The target is an HTH ArsR-type domain-containing protein: MTARRDVFQAIADPTRRAMIGLLASRTMTVSDIADNFYMSQPAISKHMRILTECGLVVMVKHGREKRCQANLGALEEVTKWAGEHLAFWNNRLDTLEDLLNNEQ

The starting binder is an antibody Fv: VH: QVQLVQSGAEVKKPGASVKVSCKGSGYTFKKVLMHWVRQAPGQRLEWIGEINPKQLIEKYNQKFKGRVTLTVDISASTAYMELSSLRSEDTAVYYCARFKKSSDTGEMDTIWGQGTLVTVSS VL: DVVMTQSPLSLPVTPGEPASISCRSSQSLEDSDGNKFLNWYLQKPGQSPQLLIYGASNRASGVPDRFSGSGSGTDFTLKISRVEAEDVGVYYCMQPLPMTATFGQGTKVEIK

Residues are numbered sequentially along each chain, not by an antibody scheme. Target Tyr38 lies in a loop, surrounded by heavy-chain Leu33, His35, Phe99 and Lys101. Heavy-chain CDR-H2 hydrogen-bonds to target Asp32 and Asn36, while the light chain meets the target's helices at Pro14, Thr15, Ala18 and Lys46. All structures and binding effects here are computed, and none has been tested experimentally. Each mutant is made from and compared with the template, the best design so far.

Heavy-chain Val32, in CDR-H1, has no steady target contact. Which way, if any, does binding move on changing Val32 to Ala?

Predicted binding stays about level, and the template is kept. Ala makes no steady contact either, which may explain the indifference despite some shifts elsewhere in the interface.

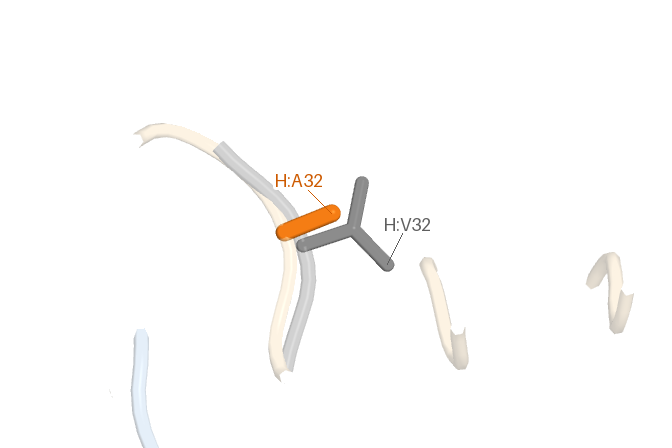
Heavy-chain Val32 to Ala, with the old side chain gray and the new one orange; target residues, blue in close-ups, are too distant to appear. Each close-up shows one of several predicted models, with close polar atoms joined by dashes; the text follows the consensus of the predictions, so the two can differ.

Light-chain Leu97, in CDR-L3, rests against target Pro14. Is Leu97 to Met expected to increase affinity?

No, little change is expected, so Leu stays. Met covers the same proline, suggesting that either hydrophobic side chain can serve.

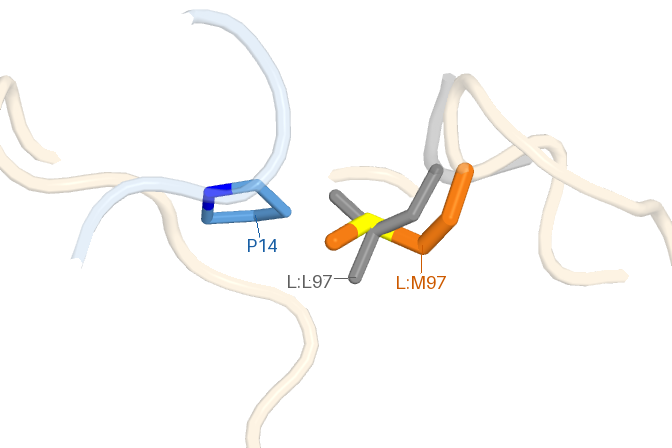
Light-chain Leu97 to Met, beside target Pro14.

Light-chain Asp33, in CDR-L1, lies against target Lys46 and forms a salt bridge with it. Does Asp33 to Leu make a better or a worse binder?

A better one is predicted, and it becomes the template. Leu gives up the salt bridge but packs against both Lys46 and His47 of the target. Light-chain Asp31 gains hydrogen bonds to target Thr15 and His47, and heavy-chain Lys101 gains one to the backbone of target Met39. A salt bridge must repay the cost of stripping water from its charges, so nonpolar contact with the lysine's carbon chain and the histidine ring, together with the new bonds, may be worth more.

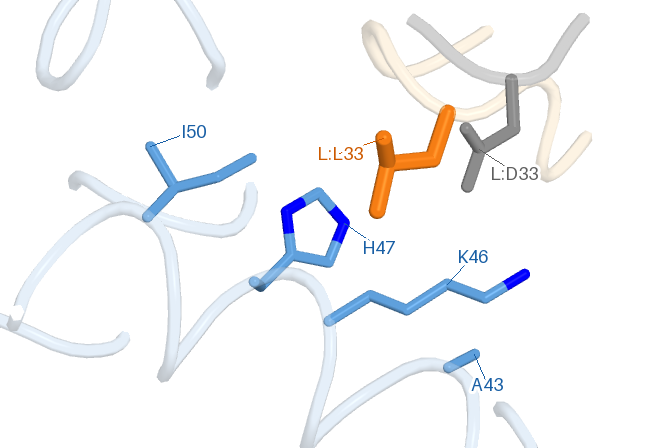
Light-chain Asp33 to Leu, with target Ala43, Lys46, His47 and Ile50.

In this template, heavy-chain Ser103 of CDR-H3 shares a backbone-to-backbone hydrogen bond with target Gln41. Suppose we change Ser103 to Lys: is that an upgrade for binding?

No, the prediction is more of a wash, and Ser remains. Lys keeps the bond, which needs no particular side chain, and adds packing against Gln41 that seems to count for little.

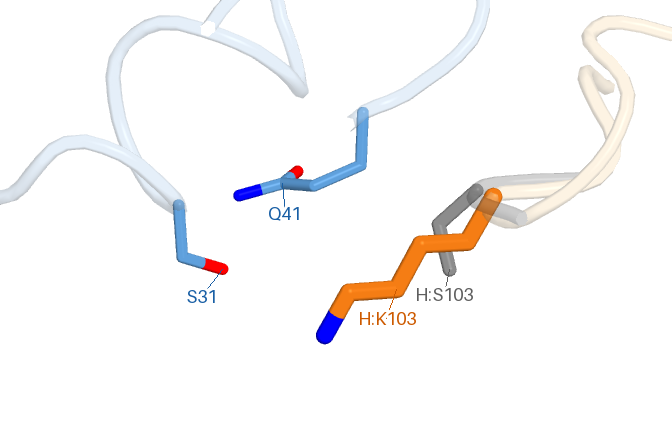
Heavy-chain Ser103 to Lys, with target Ser31 and Gln41.

Heavy-chain Met108, in CDR-H3, sits against target Tyr38. In which direction, if either, does Met108 to Leu shift binding?

No clear shift is predicted, and the template stands. Leu also packs against the tyrosine, apparently a like-for-like exchange. Elsewhere, light-chain Asn35 reaches target Met39, while heavy-chain Gln55 loses a hydrogen bond to target Asp32.

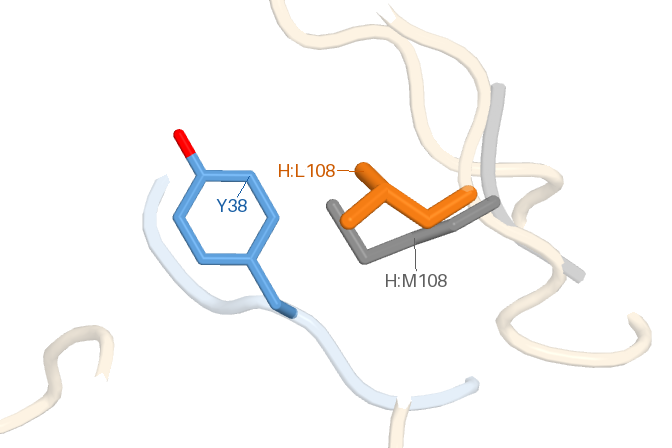
Heavy-chain Met108 to Leu, next to target Tyr38.

Heavy-chain Glu58, in CDR-H2, makes no lasting contact with the target. Should Glu58 to Ile raise affinity?

No, similar affinity is expected, and Glu is retained. Ile does not engage the target either, so removing the charge probably has little bearing on the interface.

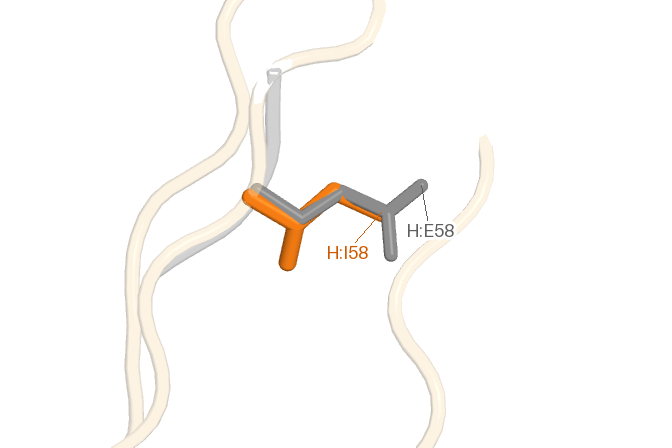
Heavy-chain Glu58 to Ile, with no target residue near enough to draw.

Light-chain Pro98, in CDR-L3, touches target Ala18 and Phe37. Would you judge the binder better or worse after Pro98 to Tyr?

Neither: it is predicted to stay comparable, so Pro is kept. Tyr lies against target Pro14 instead, as light-chain Leu97 now does, and heavy-chain Gln55 loses a hydrogen bond to target Asp32. One patch of packing seems to be traded for another.

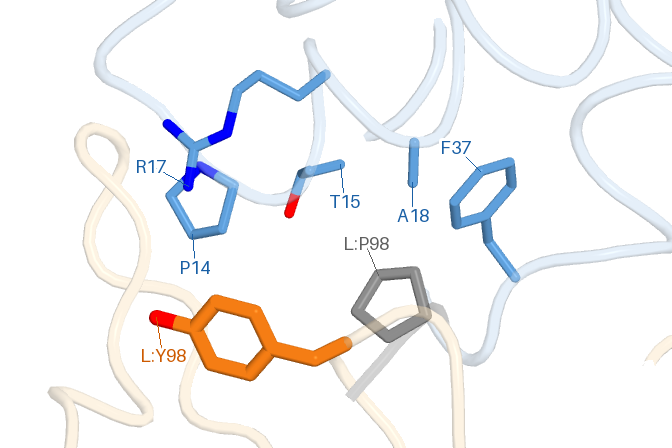
Light-chain Pro98 to Tyr, with target Pro14, Thr15, Arg17, Ala18 and Phe37.

Light-chain Pro96, also in CDR-L3, only grazes target Tyr38. If we change Pro96 to Ile, is that an upgrade?

Yes, an upgrade in predicted binding, and this mutant becomes the template, still carrying light-chain Leu33. Ile packs against Tyr38, probably because its branched hydrocarbon fills space that the compact proline ring leaves open. Light-chain Asp31 also settles against target Pro14 and Thr15, and light-chain Asn35 against target Met39, so a closer fit of CDR-L1 may contribute.

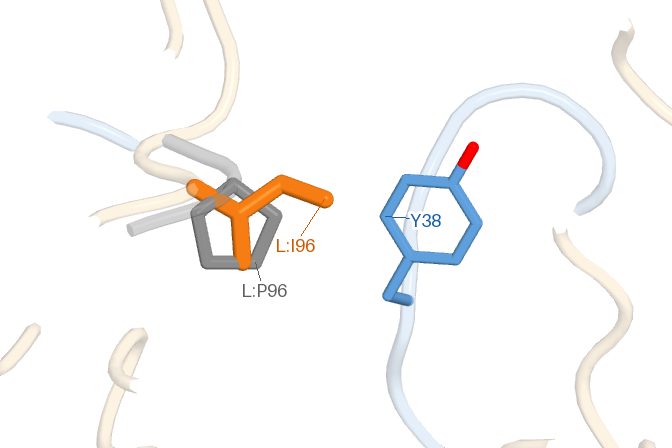
Light-chain Pro96 to Ile, beside target Tyr38.

Light-chain Phe37, in CDR-L1, presses against target Met39. Which way, if any, does binding move with Phe37 to Glu?

Predicted binding deteriorates, and Phe stays. Glu only brushes target Tyr38 and Met39. Light-chain Asp31 loses its packing against target Pro14 and Thr15, and light-chain Pro98 loses contact with that threonine. A carboxylate is likely a poor partner for methionine, and the aromatic ring may also support the neighboring contacts.

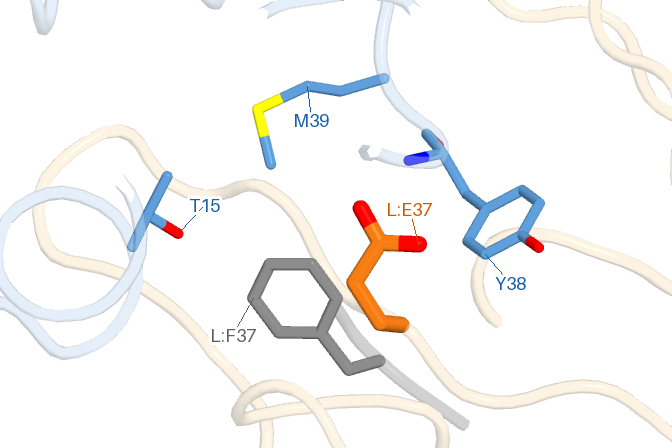
Light-chain Phe37 to Glu, with target Thr15, Tyr38 and Met39.

Heavy-chain Met108 still contacts target Tyr38, now alongside light-chain Ile96. Is Met108 to Leu expected to increase affinity in this setting?

No, it is expected to remain much the same, and Met is kept. Leu preserves the contact, again suggesting that either nonpolar side chain suits the ring.

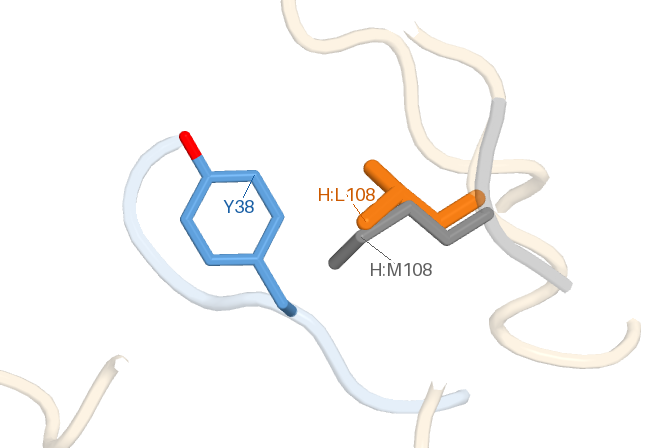
Heavy-chain Met108 to Leu, with target Tyr38.

Heavy-chain Asp104, in CDR-H3, skims target Ser40 and Pro42. Does Asp104 to Trp give a better or a worse binder?

Neither, as modeled binding is comparable, and the template is unchanged. Trp lies against target Gln41 and Pro42, and heavy-chain Lys101 adds packing against target Met39. The contacts do not explain why this brings no gain.

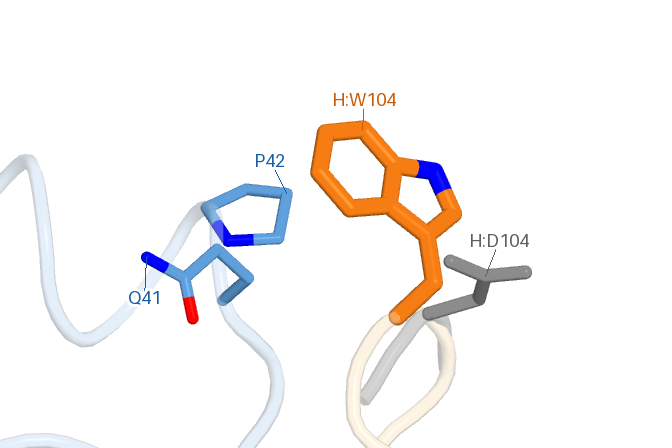
Heavy-chain Asp104 to Trp, with target Gln41 and Pro42.

Heavy-chain Ser103 retains its backbone bond to target Gln41. Suppose Ser103 to Lys is made with light-chain Ile96 present: is it an upgrade?

No, it is again predicted to be a wash and is not carried forward. Lys holds the bond and leans against Gln41 as before, apparently to little effect.

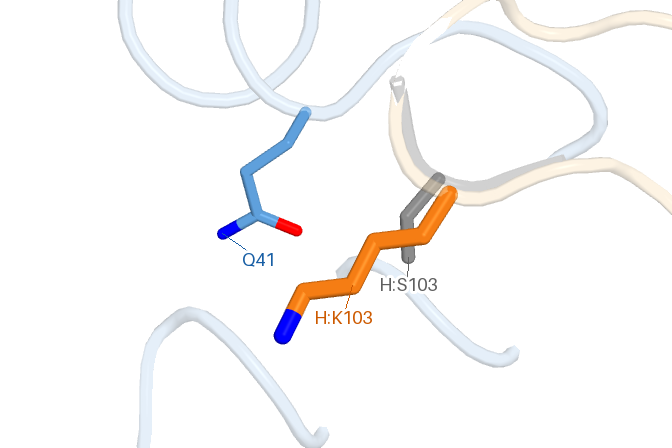
Heavy-chain Ser103 to Lys, beside target Gln41.

Heavy-chain Lys101, in CDR-H3, packs against target Tyr38 and hydrogen-bonds to the backbone of target Ala34, Phe37 and Met39. In which direction, if either, does Lys101 to Phe take binding?

In neither, by prediction, so Lys remains. Phe loses those bonds but packs against target Tyr38 and Met39. Added nonpolar contact, with no charge to desolvate, may offset the loss.

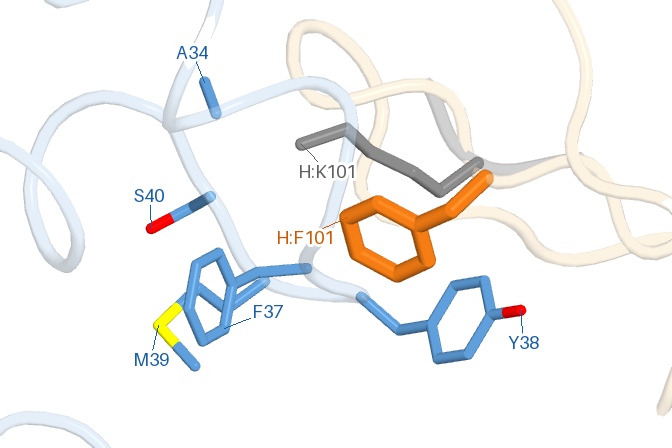
Heavy-chain Lys101 to Phe, with target Ala34, Phe37, Tyr38, Met39 and Ser40.

Heavy-chain Glu58 still lacks a steady partner on the target. Is Glu58 to Ile expected to raise the affinity of the current template?

No, little difference is expected, and the change is dropped. Ile again finds no steady contact, which probably accounts for the result.

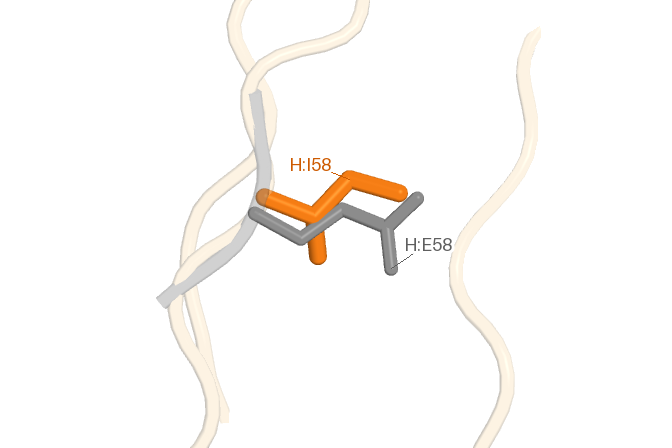
Heavy-chain Glu58 to Ile, with no target residue close enough to show.

Heavy-chain Lys101 supplies backbone-directed hydrogen bonds and contact with target Tyr38. Would Lys101 to Met leave the binder better or worse?

Neither; predicted binding stays comparable, and Lys is kept. Met, like Phe, packs against target Tyr38 and Met39 without the hydrogen bonds, and the backbone bond between heavy-chain Ser103 and target Gln41 also disappears. Hydrophobic contact again seems to compensate.

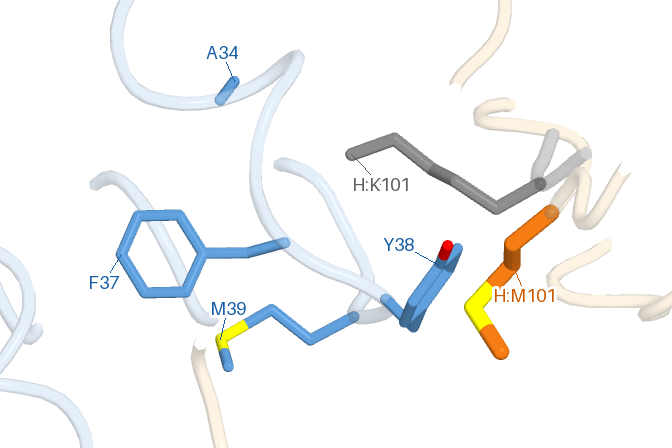
Heavy-chain Lys101 to Met, with target Ala34, Phe37, Tyr38 and Met39.

Heavy-chain Ser103 meets target Gln41 backbone to backbone. Suppose we change Ser103 to Phe: would that upgrade binding?

No, the computed result is about even, and Ser stays. Phe keeps the bond and rests against Gln41, while heavy-chain Lys101 adds packing against target Phe37. Since Ser, Lys and Phe fare alike, the side chain here probably matters little.

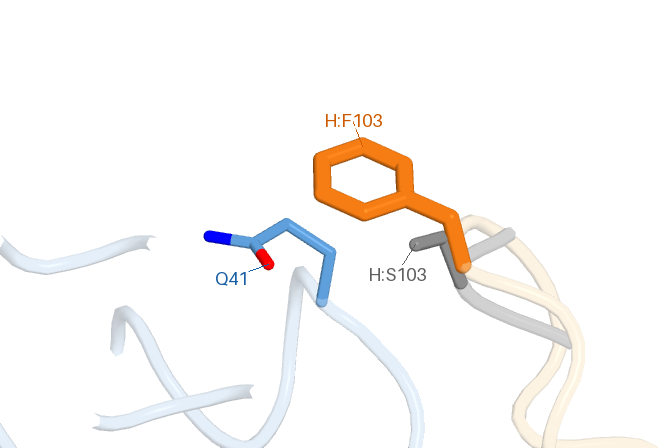
Heavy-chain Ser103 to Phe, next to target Gln41.

The best design overall carries light-chain Asp33 to Leu and light-chain Pro96 to Ile. It is predicted to bind far better than the start, and its interface is modeled with confidence.

Its sequence is: VH: QVQLVQSGAEVKKPGASVKVSCKGSGYTFKKVLMHWVRQAPGQRLEWIGEINPKQLIEKYNQKFKGRVTLTVDISASTAYMELSSLRSEDTAVYYCARFKKSSDTGEMDTIWGQGTLVTVSS VL: DVVMTQSPLSLPVTPGEPASISCRSSQSLEDSLGNKFLNWYLQKPGQSPQLLIYGASNRASGVPDRFSGSGSGTDFTLKISRVEAEDVGVYYCMQILPMTATFGQGTKVEIK

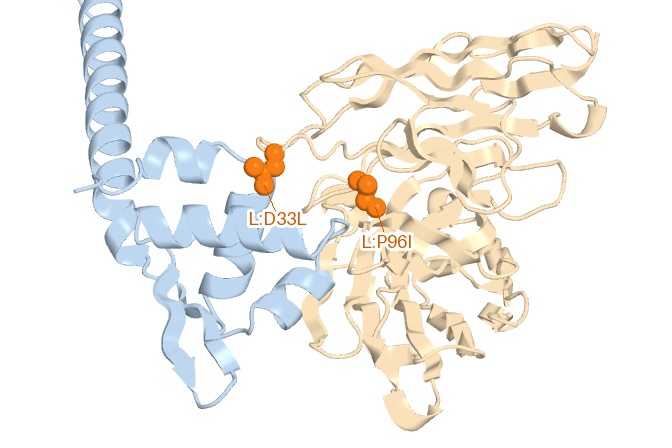
The final complex, with the target pale blue, the binder pale orange and the side chains that differ from the start as orange spheres.

The predictions favor a binder that encloses target Tyr38. Heavy-chain Leu33, Phe99 and Met108 and light-chain Ile96 provide nonpolar packing, while heavy-chain His35 and Glu50 provide hydrogen bonds. Leu serves about as well at heavy-chain 108, and heavy-chain 101 accepts Lys, Phe or Met, all of which reach the tyrosine. Polar heavy-chain Asn52 and Gln55 bond to target Asn36, though no mutant tests them.

On the light chain, the predictions favor hydrophobic Leu over Asp at 33, against target Lys46 and His47, and Ile over Pro at 96. They also favor keeping light-chain Phe37 against target Met39 and avoiding an acidic side chain there. Extra bulk at heavy-chain 103 or 104, or changes at positions that do not touch the target, bring no predicted gain.